Engineer: The target is a putative quinol monooxygenase from Methylococcaceae: MIELHLLIHLPRRQKRTVLAAFQSLAKWARAEHGCISVELFVAASDPGCLCYVETWKSEAELRQMIRSRHFSQLIALMECASKAPACEFRIIEQTYGLELAAQVRAHRAAEQRLAPGRRPSVGMIFSDNDFNYTNEENKP

The starting minibinder is: MISKKELIKSAIKSLRNLAELFEEENGSGELDKKEAKIFLKVMKALVADFEDDVDEVNKILEKAAKSKNAREIAEALIDFLEKKLEELEEEEE

Predicted starting complex, target first:
């Protein structure tokens, strides 16, 4: 998988306008063959800082997108930036889910229990299922 | 695949929304000279699929930019797109 990763500072008085233009381009790109996803993020502390991410199935399909009018439209919007934008093409070789973390945590737990005959304290019980219940208090 | 008619309908909706967002963000549709240049780039980006009509689009936007008003610029381009949509609907008959 290959990502187009764009970091852009939206113009001061047109932040929402230019953001909505990126959303329009994203909608079109999602319909293209070989597009896996397009995601838009804004910084929680700075809504003028946009991260625009397109994910493509292969290098061949990414190269086709770069030659397309869609990428010309992205360049035009990048030129609206208040600062020089950062644009990167990232090759993603592997992605791991929470199974990686579970494997690491299980291995560490096994090492901690090398001394047989000791029971874990109540706060030391390893269980991924212990957080399946929630103690919620309903308001009015 | 998205049809050309659907692309035009989507562009019209987007142009109207962008003008509304500008007015909401700034309290008016008025654009200074620098803001108008940026707004025109955004308008052009959203209608880039009309390559055969580039000269007409540029003339429309140059004339509408004199208003220095986001809604007037967007509506001028929407009128062009509505004409193109009507032409496509006539071709289906």
């Amino acid at each position: 998988m290959i990502e187009l990763h764009l970091l852009i500072h939206l113009p001061r008085r047109q932040k929402r306008t230019v953001l909505a233009a990126f959303q329009s381009l994203a909608k079109w790109a999602r319909a293209e063959h070989g597009c896996i996803s397009v995601e838009l993020f804004v910084a929680a502390s700075d809504p003028g800082c946009l991260c625009y991410v397109e994910t493509w199935k292969s290098e061949a399909e990414l190269r086709q997108m770069i030659r397309s009018r869609h990428f010309s439209q992205l360049i035009a919007l990048m030129e609206c930036a208040s600062k020089a934008p950062a644009c990167e093409f990232r090759i993603i070789e592997q992605t791991y889910g929470l199974e990686l973390a579970a494997q690491v945590r299980a291995h560490r737990a096994a090492e901690q229990r090398l001394a047989p005959g000791r029971r874990p304290s109540v706060g030391m019980i390893f269980s991924d299922n212990d957080f399946n219940y929630t103690n919620e208090e309903n308001k009015p | 695949m998205i049809s050309k008619k659907e692309l035009i309908k989507s562009a019209i909706k987007s142009l109207r929304n962008l003008a509304e967002l500008f007015e909401e963000e700034n309290g008016s549709g008025e654009l200074d000279k620098k803001e108008a240049k940026i707004f025109l780039k955004v308008m052009k980006a959203l209608v880039a699929d009309f390559e055969d009509d580039v000269d007409e689009v540029n003339k429309i936007l140059e004339k509408a930019a004199k208003s220095k008003n986001a809604r007037e610029i967007a509506e001028a381009l929407i009128d062009f797109l509505e004409k193109k949509l009507e032409e496509l609907e006539e071709e289906e008959e």

Analyst: All structures and binding effects here come from computer prediction, not laboratory measurement.

Engineer: How would you describe the impact of Leu21Tyr on binding?

Analyst: Strongly negative, most likely. Leu21, in the binder's first helix, rests against target Arg16. With tyrosine, no reliable binding arrangement emerges, perhaps because the larger ring fits poorly there.

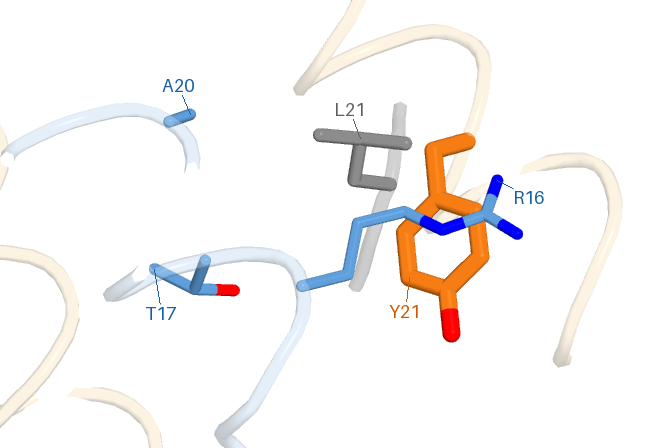
Leu21Tyr near target Arg16, Thr17 and Ala20, with the old side chain gray, the new one orange and target residues blue. In every panel, a dashed line is a polar contact in that particular model; the text counts only contacts that most of the models share.

Engineer: Does Glu24Arg/Glu25Gly improve on the current lead?

Analyst: No, predicted binding declines sharply. Glu24 forms a salt bridge with target Arg16, and Glu25 hydrogen-bonds to the target backbone at Lys15 and Arg16. The variant's placement is uncertain, but arginine could repel this positive patch, and glycine has no side chain to reach it.

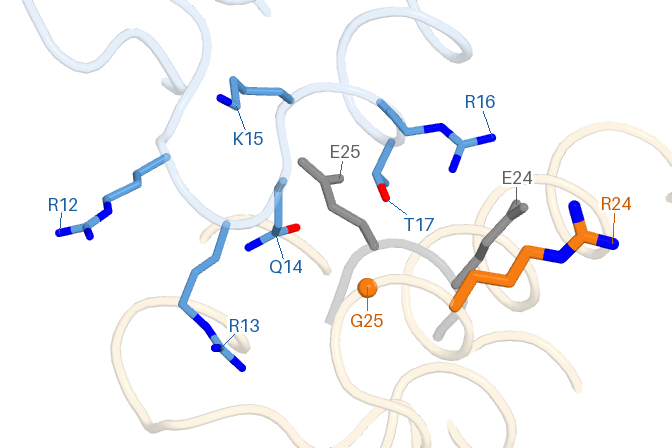
Glu24Arg/Glu25Gly, overlaid on the earlier pose, beside target Arg12 through Thr17.

Engineer: Should Glu24Asp/Lys41Gln bind worse than the current lead?

Analyst: Yes, it is predicted to be worse, with no dependable pose. Aspartate keeps the charge but may fall short of target Arg16. In the second helix, glutamine removes the charge that pairs Lys41 with target Glu79. Either could be responsible.

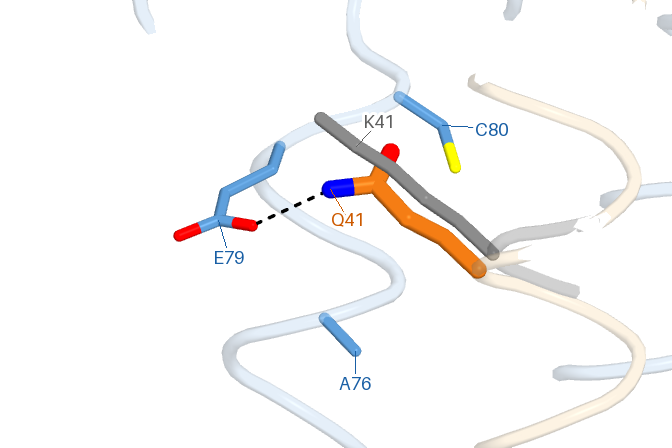
Lys41Gln near target Ala76, Glu79 and Cys80.

Engineer: Does Phe22Met/Glu25Lys bring stronger binding?

Analyst: No, modelled binding weakens greatly, and the pose is unresolved. Methionine replaces a ring that lies against target Gln14. Lysine cannot accept the backbone hydrogen bonds that Glu25 does, and it brings positive charge toward target Lys15 and Arg16.

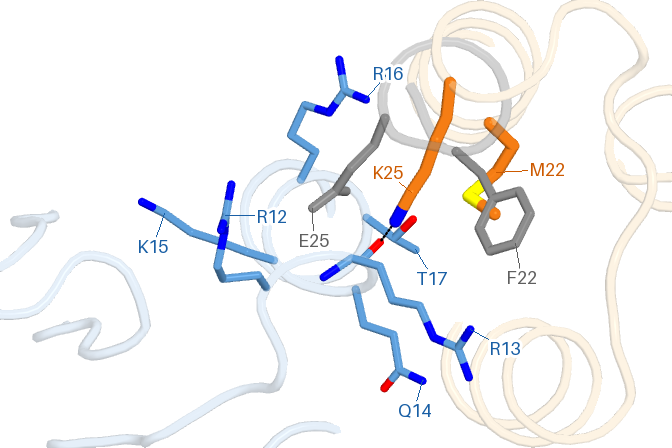
Phe22Met/Glu25Lys beside target Arg12 through Thr17.

Engineer: Does Glu25Met/Ala48Asp bind less well?

Analyst: Yes, far less well in the prediction, which finds no convincing placement. Methionine is a poor substitute for Glu25's backbone bonding. Ala48 touches target Gln73 and bonds through its own backbone to target Arg69, and aspartate might crowd that spot.

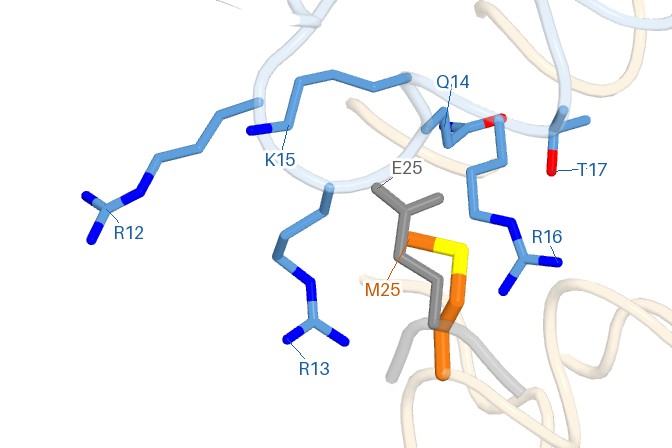
Glu25Met, overlaid on the earlier pose, beside target Arg12 through Thr17.

Engineer: What is the impact of Asp49Gly?

Analyst: Strongly positive, most likely, and this becomes the current lead. Loop residue Asp49 has a salt bridge with target Arg69, which glycine hardly touches. Elsewhere, though, binder Ser10 gains a hydrogen bond to target Trp28, Ala11 packs against that ring, and Leu18 reaches target Ala21. A more flexible loop may let the first helix settle better.

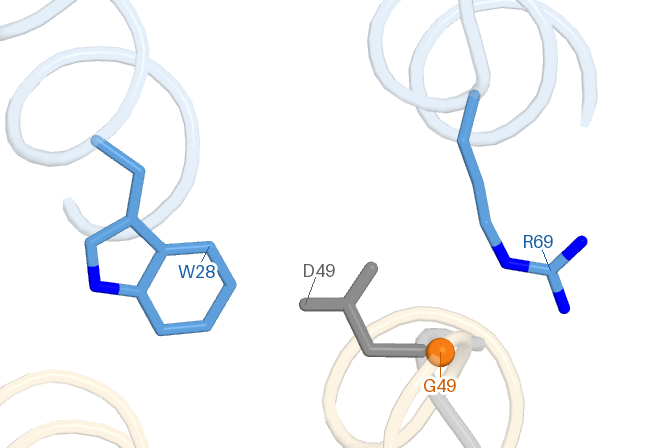
Asp49Gly with target Trp28 and Arg69.

Engineer: Does adding Ser14Asp improve binding?

Analyst: No, computed binding declines. Aspartate keeps this first-helix position's hydrogen bond to target Ser24 and adds a salt bridge to target Lys27, while binder Leu46 loses touch with target Trp28. The cost of partly burying a charge may outweigh the new pairing.

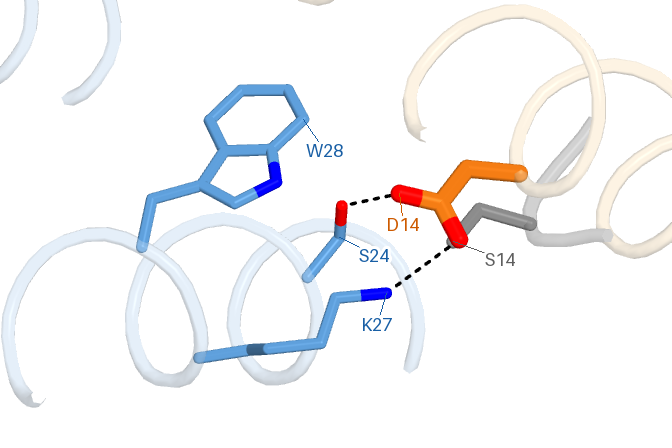
Ser14Asp near target Ser24, Lys27 and Trp28.

Engineer: Should Lys41Ala/Phe50Leu bind worse than the current lead?

Analyst: Yes, much worse, by prediction. Alanine only grazes target Cys80, where lysine packs. Leu50, in the loop, reaches target Trp28, whereas Phe50 has no consistent partner. However, binder Ser10 and Ala11 lose that tryptophan, suggesting that the new contact disturbs a better arrangement.

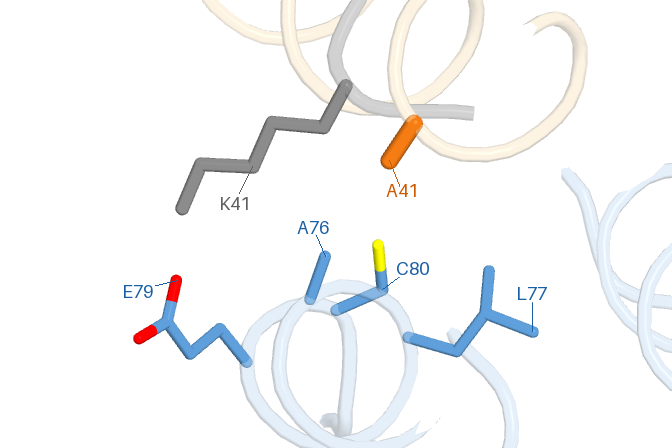
Lys41Ala near target Ala76, Leu77, Glu79 and Cys80.

Engineer: Does Leu7Phe/Leu21Glu strengthen binding?

Analyst: No, predicted binding weakens. Like Leu7, phenylalanine meets target Trp28, but binder Ser10 and Ala11 lose their hold on it. Glu21, despite its complementary charge, barely reaches target Arg16, so leucine's nonpolar packing may be more useful there.

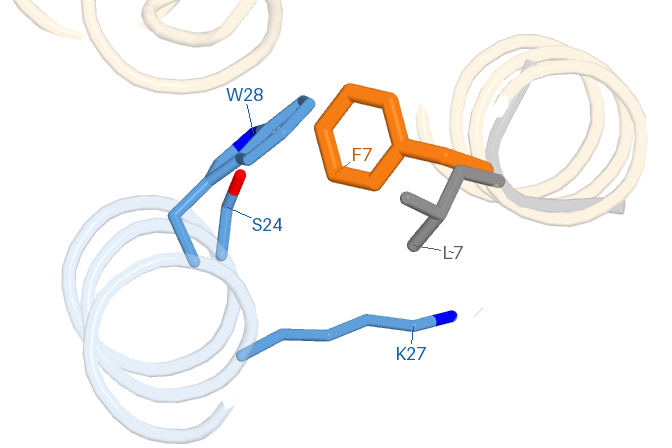
Leu7Phe near target Ser24, Lys27 and Trp28, with the old binder overlaid on the new pose.

Engineer: Does Phe22His/Ile38Leu bind less well?

Analyst: No, it is expected to bind about as well, and the current lead stays. Leu38, in the second helix, covers target Pro11, Gln14 and Cys80 just as isoleucine does. His22 gives up phenylalanine's contacts with target Gln14 and Thr17, and binder Glu24 loses its salt bridge, so these seem dispensable in this combination.

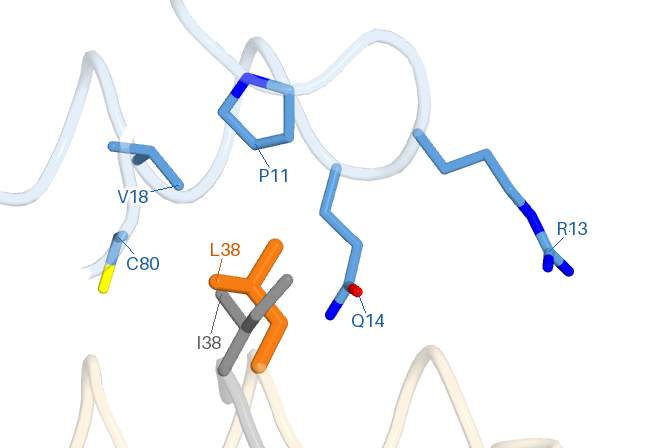
Ile38Leu near target Pro11, Gln14 and Cys80.

Engineer: How does Leu7Lys/Leu18Tyr affect binding?

Analyst: Very negatively, most likely. Tyr18 keeps leucine's packing on target Thr17, Ala20 and Ala21 and adds hydrogen bonds, including to target Ser24. But Lys7 scarcely meets target Trp28, and binder Ser10 and Ala11 lose it too. The new bonds apparently cannot make up for that.

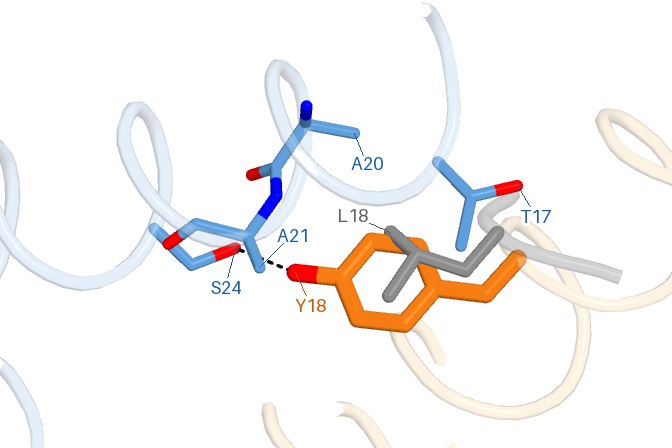
Leu18Tyr near target Thr17, Ala20, Ala21 and Ser24.

Engineer: Is binding improved with Ala11Glu/Ala48Gly?

Analyst: No, modelled binding falls steeply. Ala11 sits against target Trp28, while the longer, charged glutamate finds no lasting partner. Gly48 makes a backbone hydrogen bond to target Arg69, which alanine only brushes in the current lead. The lost tryptophan packing is the likelier problem.

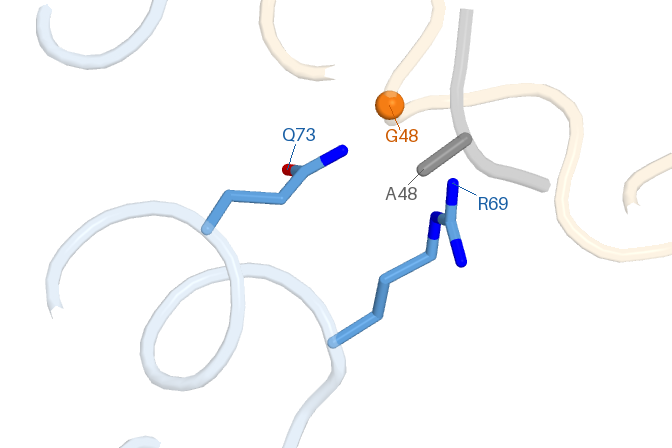
Ala48Gly near target Arg69 and Gln73.

Engineer: Should Leu7Met/Ala48Gly bind worse?

Analyst: No, it should bind better by prediction, and it becomes the current lead. Flexible, nonpolar methionine preserves the packing on target Trp28. Gly48, like alanine, only skims target Arg69 and Gln73, but binder Glu51 gains a backbone hydrogen bond to that arginine and Asp52 a salt bridge. Loop flexibility may help, though neither replacement can be credited alone. This also points to Glu11 as the previous variant's weakness.

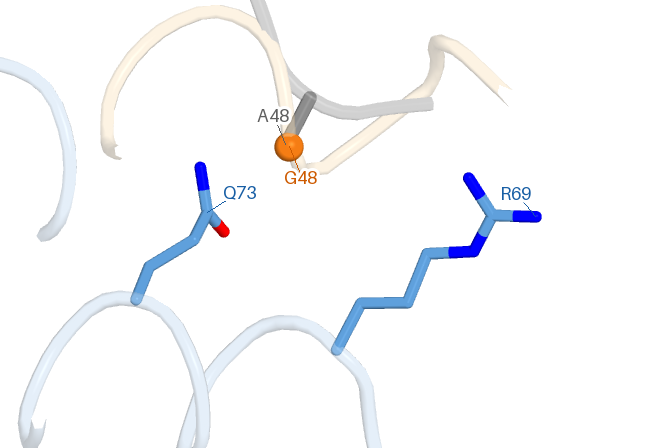
Ala48Gly beside target Arg69 and Gln73.

Engineer: Does Leu21Tyr/Ile38Phe give stronger binding?

Analyst: No, computed binding is much weaker, and the binder shifts. Tyr21 leaves target Arg16 for Ala20 and Gln23. Phe38 keeps target Gln14 and Cys80 but trades Pro11 for Thr17 and Val18. Binder Ser10 and Ala11 come off target Trp28. Tyr21 already fares badly alone, so phenylalanine's share is unclear.

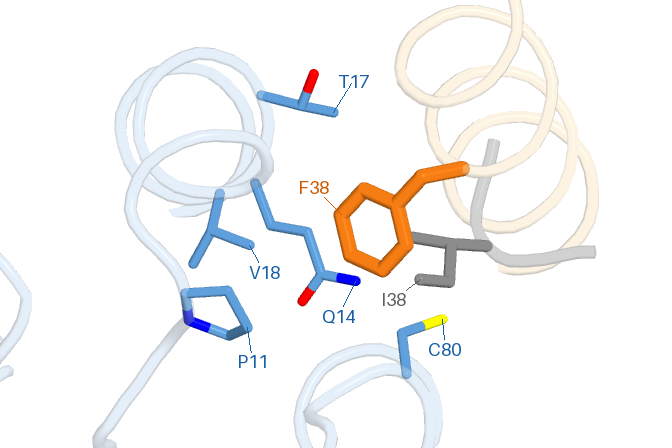
Ile38Phe near target Pro11, Gln14, Thr17, Val18 and Cys80.

Engineer: Does Lys41Ala by itself bind less well than the current lead?

Analyst: Yes, less well in the model. Alanine loses the salt bridge to target Glu79 and most of the packing on target Cys80, while binder Asn26 and Asp32 lose bonds to target Arg13. Lysine's length and charge both seem useful.

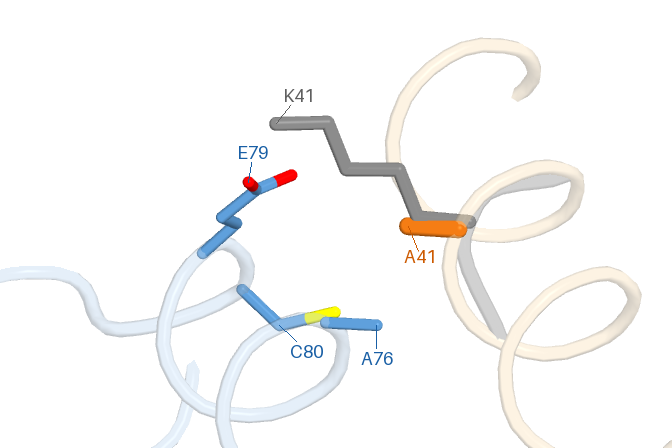
Lys41Ala near target Ala76, Glu79 and Cys80.

Engineer: What about the impact of Glu24Leu/Asn26Leu?

Analyst: Severely negative, most likely. Leu24 forfeits the salt bridge to target Arg16 and finds no stable substitute. Leu26 touches target Arg13 and Gln14 but cannot reproduce asparagine's hydrogen bonds to that arginine's side chain and backbone. This polar patch seems to need polar partners.

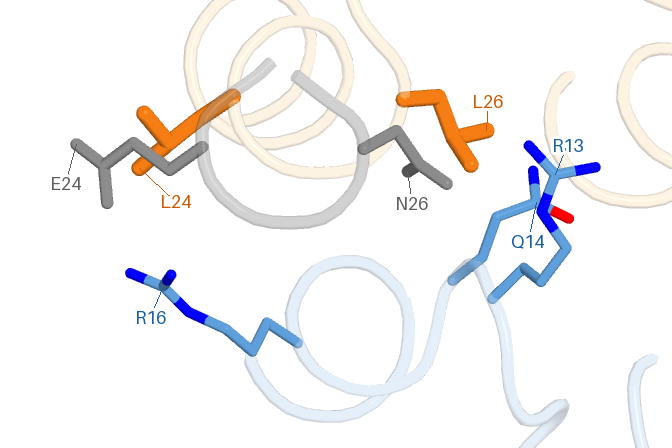
Glu24Leu/Asn26Leu near target Arg13, Gln14 and Arg16.

Engineer: Which design is best overall?

Analyst: The one carrying Leu7Met/Ala48Gly/Asp49Gly, predicted to bind far better than the start, with a confidently modelled interface: MISKKEMIKSAIKSLRNLAELFEEENGSGELDKKEAKIFLKVMKALVGGFEDDVDEVNKILEKAAKSKNAREIAEALIDFLEKKLEELEEEEE

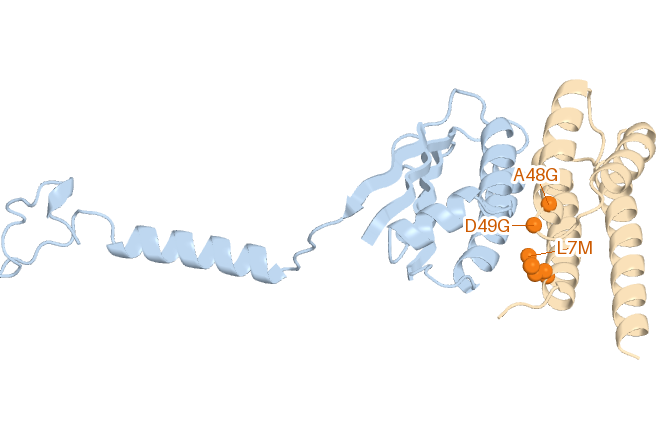
The final complex, with the target pale blue, the binder pale orange and side chains that differ from the start as orange spheres.

Engineer: What does this target want from a binder?

Analyst: The predictions favor close packing around target Trp28, with an aliphatic side chain such as Met7, small Ala11 and hydrogen-bonding Ser10. Further along the binder, neutral Ser14 suits target Ser24, Leu18 covers target Thr17, Ala20 and Ala21, and Leu21 rests on target Arg16.

The target's positive stretch from Arg13 to Arg16 favors acidic or polar partners such as Glu24, Glu25 and Asn26, though these are only changed in pairs of replacements. Near target Cys80 and Glu79, the models prefer isoleucine or leucine at binder position 38 and lysine at 41. Glycine at 49, and perhaps 48, appears to help the binder settle, with its Glu51 and Asp52 engaging target Arg69.

The predictions discourage tyrosine at binder position 21, charges at 7, 11 or 14, and positive or greasy replacements facing the target's positive stretch. An extra salt bridge or hydrogen bond is no guarantee of better predicted binding, especially when packing on target Trp28 is lost.